A protein surface that mixes amides, hydroxyls and charges with small hydrocarbon patches poses a chemical problem: a binder must cover the nonpolar parts while compensating polar groups for the water they lose. Here that surface belonged to a DJ-1/PfpI family protein from Spiroplasma. Nothing described was measured; all structures and effects are predictions.

Target sequence: MSDIKAAIFLATGYEMGEAIITIDLLRRAKITVDLVSVTEELLVKSSHNVEIKCDKIIQTINFSDYKILILPGGSTGVENLNQVQLLKDKLVEFSNDENKLVAAICAAPQILGQLNLLDNKKVTFYPGCDQGLDKAIKTSEPVVVSGNIITGKSIGCAFQFALKIVSILLNKASADEVKQALEF

Starting minibinder: NRDYEAIYKRFLENGEYKRAPEFYVLLETYRILKRLLKKAKDAGDEEKIAEYEAAIKYYEEEMDKQ

Co-folded model of the target and the binder:
């Protein structure tokens, strides 16, 4: 079993498809994934009114346990994540540590851009959700890797986003095994 | 045992513009955990009590470094 841990952060209004696909594929690869609520409650409602029980609240996690911090999209969810100063401080810390990773999909890259973490880096994102991305090299690719930052375009690219994370955290063979099992 | 509210106020009074915001994030997290711990104790939820007490200790140690 891998010692690699991932944290995915859920706020009210998160995009459940992006979150669930990412959780599912990482767990298929035997990566420990903690669902972390930023709402002080373990139950978090998606943008489409599905409640998911997180594993932990953000106040109780030890960020040094994680290799990667993952941000799902959903405009409301991203707005709510962006209000969590504890999370934003750790996103800066992780982005500046070459041995750590940050991943953001859909509208979530805006959080990293507004923290000035994407300057001169290639990124992808949901079309029109580009606040704070003025100094980034914008692409329309499904998934982009720029150093230790991984961006995904949207829910339609969530499988590719998750497979790229598996490939980076483990290896290509592990990602290919997951992909084959999904009958792509 | 330390009065973290007084420490924060002192940072503000001394114009420590980098330390005060950083300390406030720790203090805000600590305040939340203390409230959640009280609720867990009132409910007799031993697993949450242990989890929140460990987190409180971590944030106390971080604030004590400031």
């Amino acid at each position: 079993m891998s010692d690699i841990k991932a944290a995915i952060f859920l706020a009210t209004g998160y995009e459940m498809g992006e979150a669930i696909i990412t959780i599912d594929l990482l767990r298929r690869a035997k990566i420990t994934v903690d669902l972390v609520s930023v709402t002080e409650e373990l139950l978090v409602k998606s943008s489409h009114n599905v409640e998911i029980k997180c594993d932990k609240i953000i106040q109780t996690i030890n960020f040094s346990d994680y290799k990667i911090l993952i941000l799902p999209g959903g405009s409301t969810g991203v707005e709510n994540l962006n209000q969590v100063q504890l999370l934003k401080d750790k996103l800066v810390e992780f982005s500046n540590d070459e041995n750590k990773l940050v991943a953001a999909i859909c509208a979530a890259p805006q959080i990293l851009g507004q923290l000035n973490l994407l300057d001169n880096k290639k990124v992808t994102f949901y079309p029109g959700c580009d606040q704070g991305l003025d100094k980034a090299i914008k692409t329309s690719e499904p998934v982009v890797v720029s150093g230790n930052i991984i961006t995904g375009k949207s829910i339609g690219c969530a499988f590719q986003f998750a497979l790229k994370i598996v490939s980076i955290l483990l290896n290509k063979a592990s990602a290919d095994e997951v992909k084959q099992a999904l009958e792509f | 045992n330390r009065d973290y509210e007084a420490i924060y106020k002192r940072f503000l009074e001394n114009g420590e513009y980098k330390r005060a915001p950083e300390f406030y994030v720790l203090l805000e997290t600590y305040r939340i955990l203390k409230r959640l711990l009280k609720k867990a104790k009132d409910a007799g939820d031993e697993e949450k009590i242990a989890e929140y007490e460990a987190a409180i200790k971590y944030y106390e140690e971080e604030m004590d470094k400031q």

The binder's second and third helices formed its initial interface, mainly against target E40, I57, Q59, T60, Q85 and L86.

## Trial 1: positions 25 and 59

For the V25T/Y59R variant, predicted affinity declined sharply. Binder V25, on helix 2, had rested against target Q85 and L86, while Y59, on helix 3, grazed target Q59 and L86. Both substitutions added polarity near that leucine, but without a reliable bound model the cause remained unclear. The starting design stood.

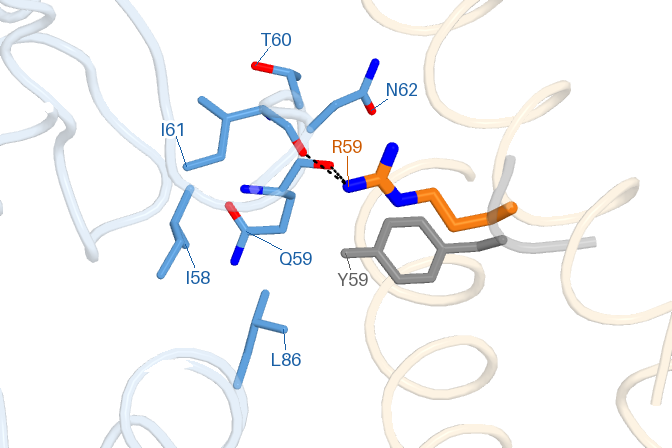
Y59R is shown with target I58 to N62 and L86, with the old side chain gray, the new one orange and target residues blue. These views use one predicted model apiece and draw its polar contacts as dashes; the text follows the consensus of the predictions, so the two can differ.

## Trial 2: positions 22 and 25

Binding after E22I/V25T was predicted to be stronger. Binder T25 kept valine's contacts with target Q85 and L86, its similar shape and added hydroxyl plausibly suiting this half-polar patch. Position 22 had no persistent target contact before or after. Neither substitution could be credited alone, and both entered the best design so far.

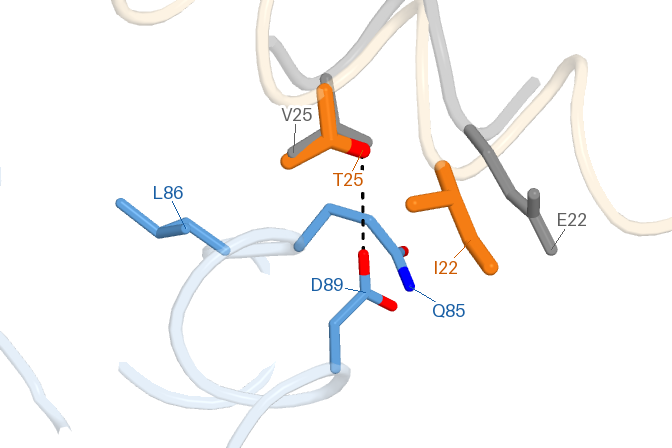
V25T and E22I are shown with target Q85, L86 and D89.

## Trial 3: positions 25, 51 and 66

The modelled interaction between the target and the T25V/E51L/Q66L variant was essentially unaffected. Valine occupied the same patch as threonine. Binder L51, on helix 3, still lay against target T60 but lacked glutamate's hydrogen bond, suggesting that bond was dispensable here. The terminal residue 66 stayed uninvolved. The variant was not retained.

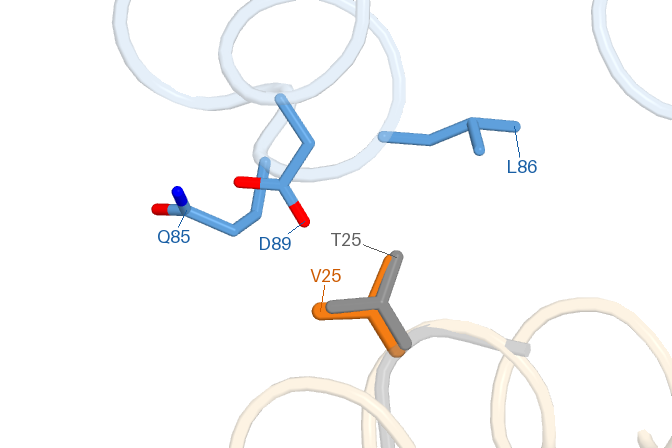
T25V is shown with target Q85, L86 and D89.

## Trial 4: positions 32, 58 and 59

I32L/Y58Q/Y59H pushed predicted binding far downward. Binder I32 had lain against target E40 and Q59, while the two tyrosines brushed the stretch around target I61 and N62. Replacing both large rings may have removed useful surface, but no dependable complex emerged to show it. All three were discarded.

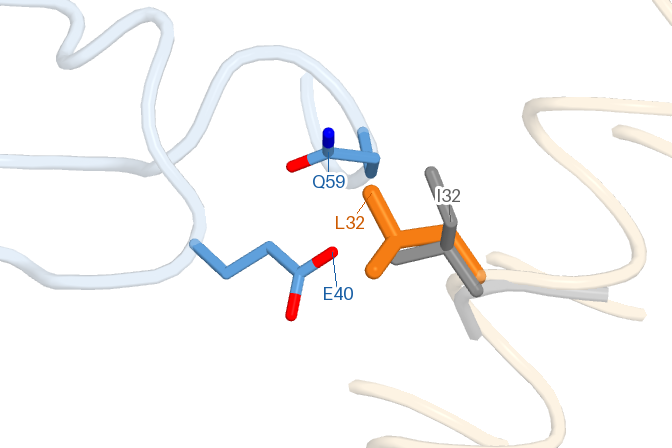
I32L is shown with target E40 and Q59, the variant overlaid on the earlier design's pose.

## Trial 5: positions 33, 51 and 58

For the L33R/E51D/Y58E variant, computed affinity fell steeply. Binder L33 had covered target Q59, E51 had hydrogen-bonded to target T60, and Y58 had skimmed target N62. Two new charges and a shorter acid could each have disturbed the fit; the variant's placement was too uncertain to tell, and it was dropped.

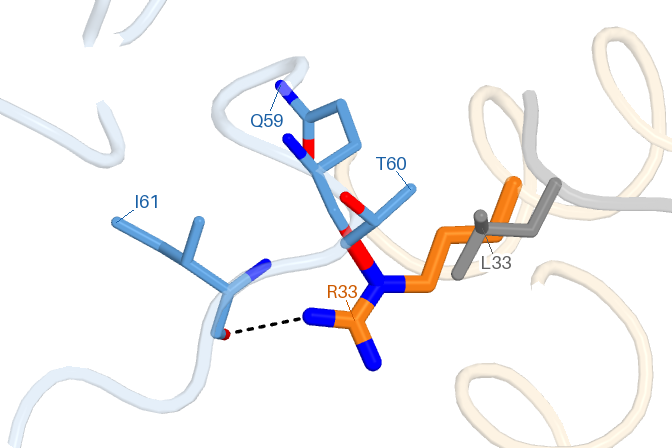
L33R is shown with target Q59, T60 and I61.

## Trial 6: positions 29, 35 and 59

Binding after T29S/R35K/Y59H was predicted to be much weaker. Serine removed a methyl group from binder T29, which had met target Q59. Lysine kept the charge that paired binder R35 with target E40, but offered fewer hydrogen-bond donors, and histidine again shrank position 59. No convincing complex remained, and nothing was kept.

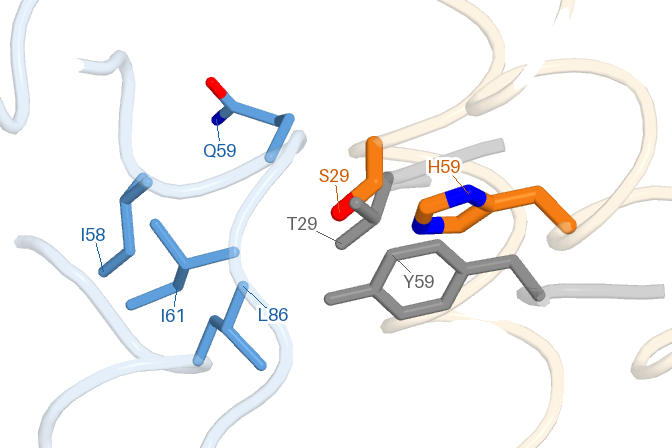
T29S and Y59H are shown with target I58, Q59, I61 and L86.

## Trial 7: positions 25, 33 and 52

The predicted interaction with the T25F/L33R/Y52N variant suffered badly. Phenylalanine may have crowded target Q85 and L86, arginine again replaced the leucine against target Q59, and asparagine removed the ring against target T60. With no trustworthy bound model, these effects could not be separated. The variant was set aside.

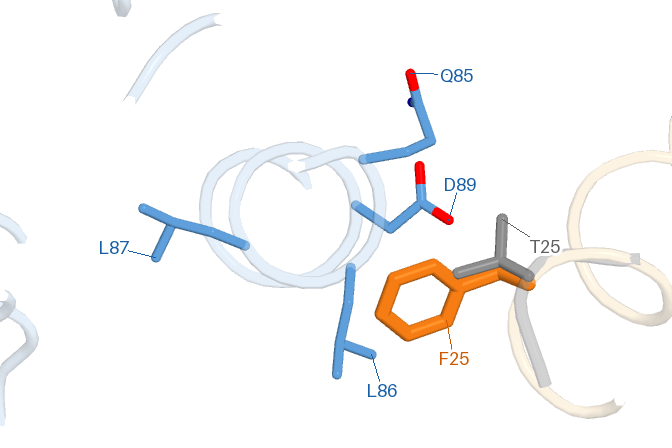
T25F is shown with target Q85, L86, L87 and D89, the variant overlaid on the earlier design's pose.

## Trial 8: positions 21, 29 and 59

P21S/T29V/Y59R moved predicted binding upward, and all three were carried forward. Where tyrosine had only grazed the target, binder R59 hydrogen-bonded to the backbone of target I58, Q59 and I61, chemistry well suited to arginine's several donors. Binder V29, with a methyl replacing the hydroxyl, touched target L86 as well as Q59. Position 21 remained outside the interface.

Binder Y58 also gained a hydrogen bond to target N62, and binder E62 a salt bridge to target K90. Since V25T/Y59R had fared poorly in trial 1, the value of these residues apparently depended on their surroundings.

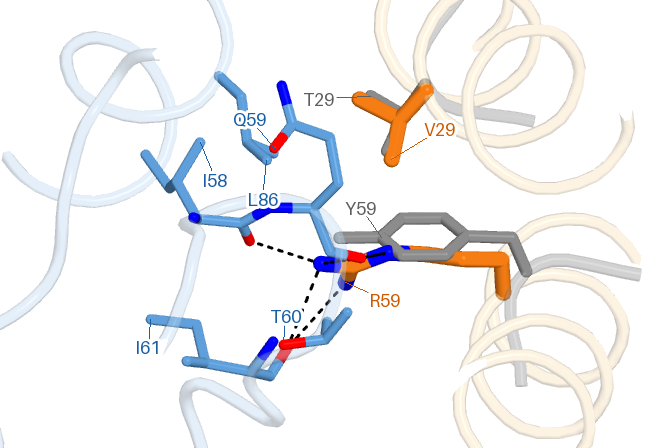
Y59R and T29V are shown with target I58, Q59, T60, I61 and L86.

## Trial 9: positions 52 and 62

For the Y52L/E62D variant, predicted affinity declined. Binder L52 scarcely reached target T60, and D62, one methylene shorter than glutamate, lost the salt bridge to target K90. Hydrogen bonds from binder E51 to target T60 and binder R59 to target I58 and I61 also vanished, suggesting that helix 3 had loosened. Neither substitution was kept.

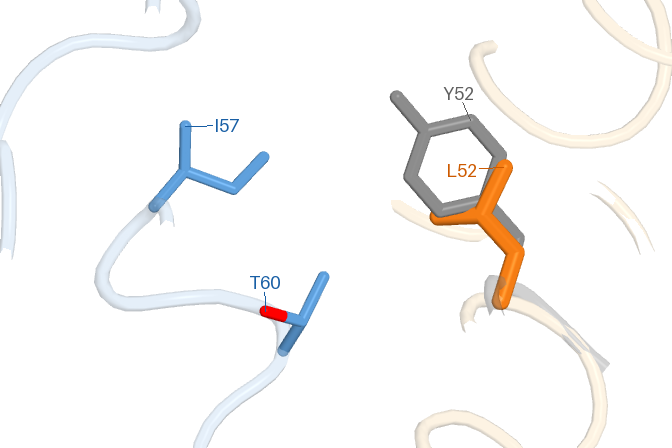
Y52L is shown with target I57 and T60.

## Trial 10: positions 25 and 36

Binding after T25R/L36N was computed to be far weaker. Arginine introduced length and charge at the compact contact with target Q85 and L86, while asparagine replaced a helix 2 leucine that had brushed target E40 and I57. Crowding or poorer helix packing was possible, but no reliable complex formed. Both were rejected.

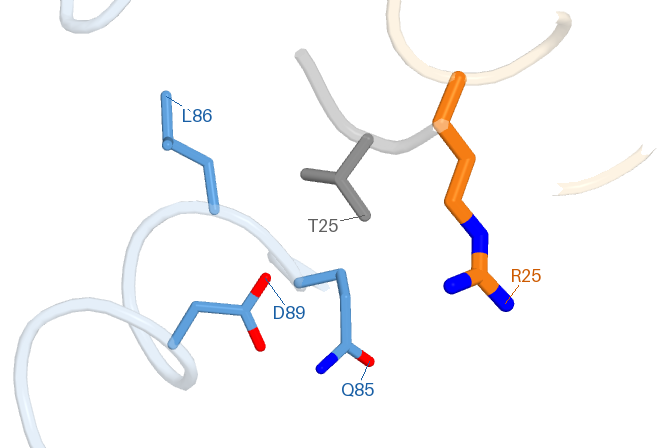
T25R is shown with target Q85, L86 and D89.

## Trial 11: positions 24, 32 and 57

The modelled interaction with the Y24K/I32T/K57R variant benefited, making it the best design so far. Binder T32 stayed against target E40 but gave up isoleucine's contact with target Q59. A smaller, polar residue may have suited the neighboring acid. Binder positions 24 and 57 never engaged the target steadily, so the contacts did not explain the gain.

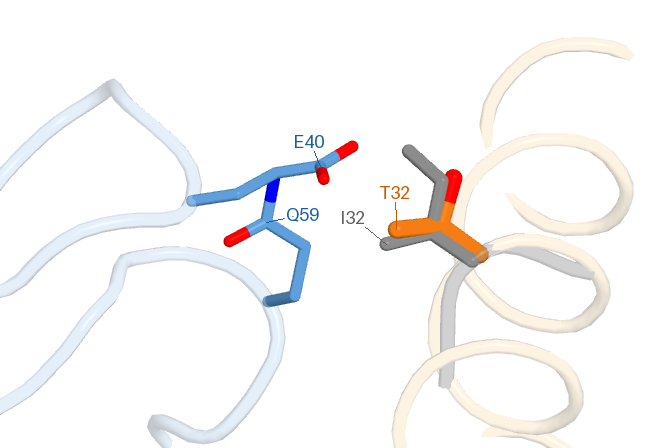
I32T is shown with target E40 and Q59.

## Trial 12: positions 25 and 58

T25I/Y58K drove predicted binding sharply downward. Binder I25 preserved the contacts with target Q85 and L86, but K58 lost tyrosine's packing and hydrogen bond at target N62. The bond from binder R59 to target I58 and the bridge from binder E62 to target K90 disappeared too. The ring may have steadied this region, though the larger I25 could have contributed. Neither was retained.

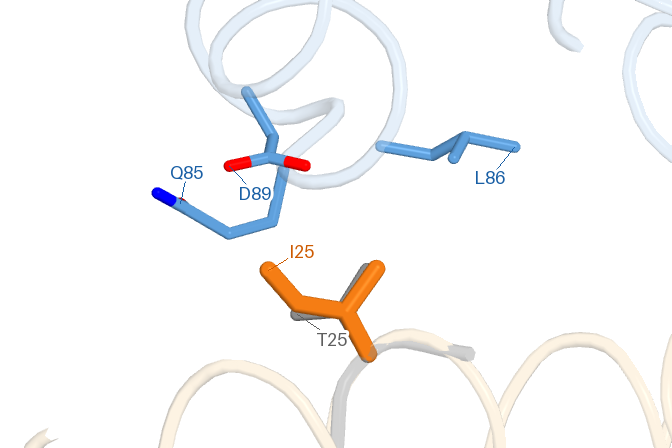
T25I is shown with target Q85, L86 and D89.

## Trial 13: positions 35, 51 and 59

For the R35L/E51R/R59E variant, expected affinity dropped greatly. Leucine could not form a salt bridge with target E40, arginine reversed the charge beside target T60, and glutamate could not donate hydrogen bonds to the target backbone as binder R59 had. No credible bound arrangement was found, and the variant was abandoned.

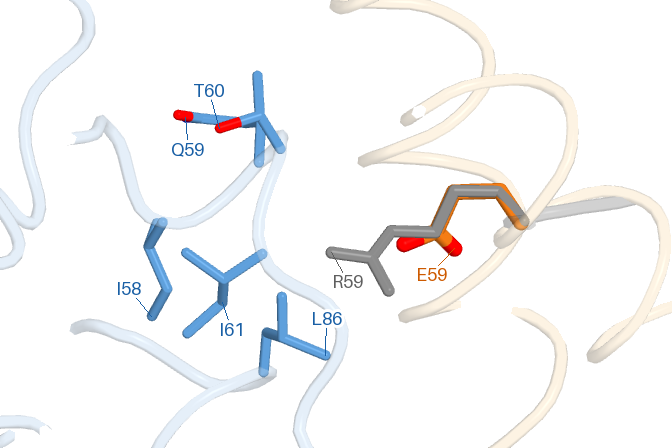
R59E is shown with target I58, Q59, T60, I61 and L86, the variant overlaid on the earlier design's pose.

## Trial 14: positions 23 and 30

Binding after F23I/Y30R was predicted to be stronger, and both were adopted. Neither helix 2 position contacted the target steadily, before or after. Binder Y58 gained packing against target I61 but lost its hydrogen bond to target N62, and binder R59 lost its bond to target I58. The effect was presumably indirect, perhaps a resettling of the helices.

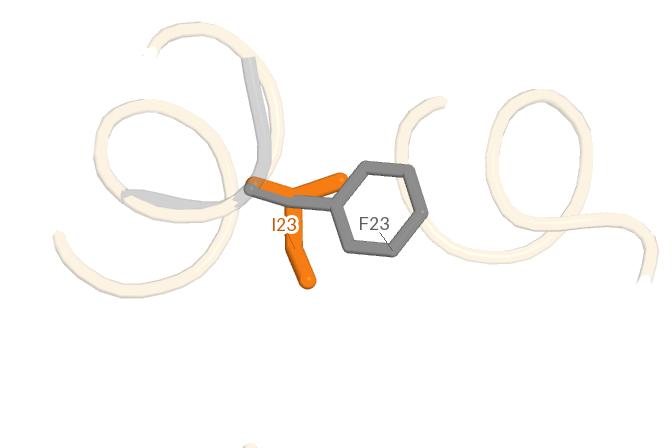
F23I is shown, with no target residue near enough to be drawn.

## Trial 15: positions 51, 58 and 62

The predicted interaction with the E51D/Y58E/E62R variant suffered severely. Binder D51 fell short of target T60, E58 surrendered the ring's packing on target I61 and N62, and R62 faced target K90 with a like charge. Binder T25 and V29 also left target L86, and T25 left Q85. New contacts from binder T32 to target Q59 and binder Y52 to target I57 evidently did not compensate. Nothing was kept.

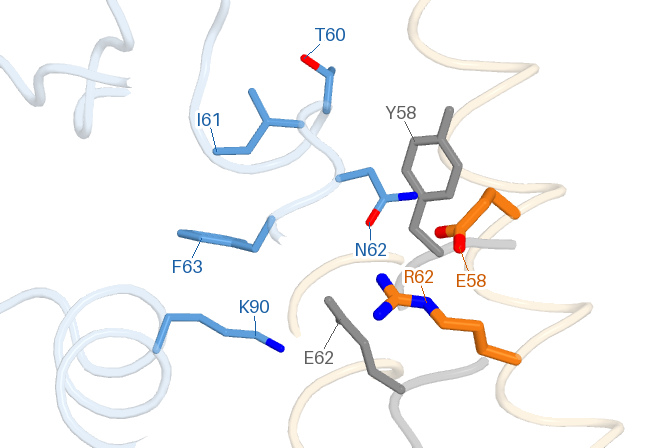
Y58E and E62R are shown with target T60, I61, N62, F63 and K90.

## What the site favored

The best design overall came from trial 14 and combined the substitutions of trials 2, 8, 11 and 14. It had a confidently modelled interface and far stronger predicted binding than the start.

Final sequence: NRDYEAIYKRFLENGEYKRASIIKTLLEVRRTLKRLLKKAKDAGDEEKIAEYEAAIRYREEEMDKQ

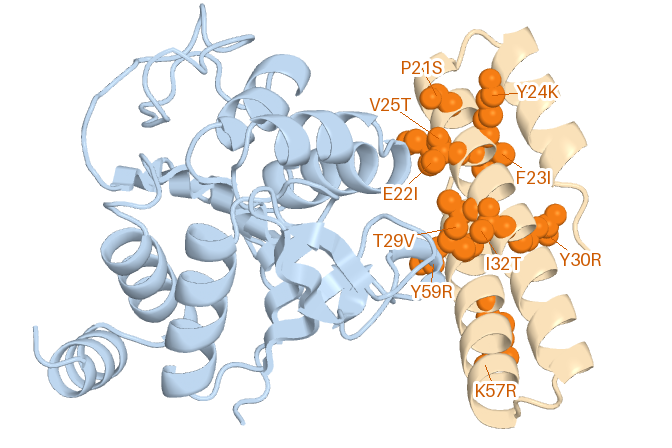
The whole final complex is shown with the target pale blue, the binder pale orange and side chains differing from the start as orange spheres.

On binder helix 2, the predictions favored compact branched residues: threonine or valine at 25 against target Q85 and L86, valine at 29 against target Q59 and L86, and threonine at 32 beside target E40. Binder L33 covered target Q59, and binder R35 paired with target E40.

On helix 3, they favored covering target T60 with binder Y52, A55 and glutamate or possibly leucine at 51. An aromatic ring at 58 suited target I61 and N62, arginine at 59 supplied donors to the target backbone, and glutamate at 62 reached target K90.

Poorer predictions accompanied larger residues at binder position 25, arginine at 33, loss of R35, shortened acids at 51 or 62, loss of the rings at 52 or 58, and charge reversal at 59 or 62. Because substitutions always came in groups, these preferences remain inferences about combinations.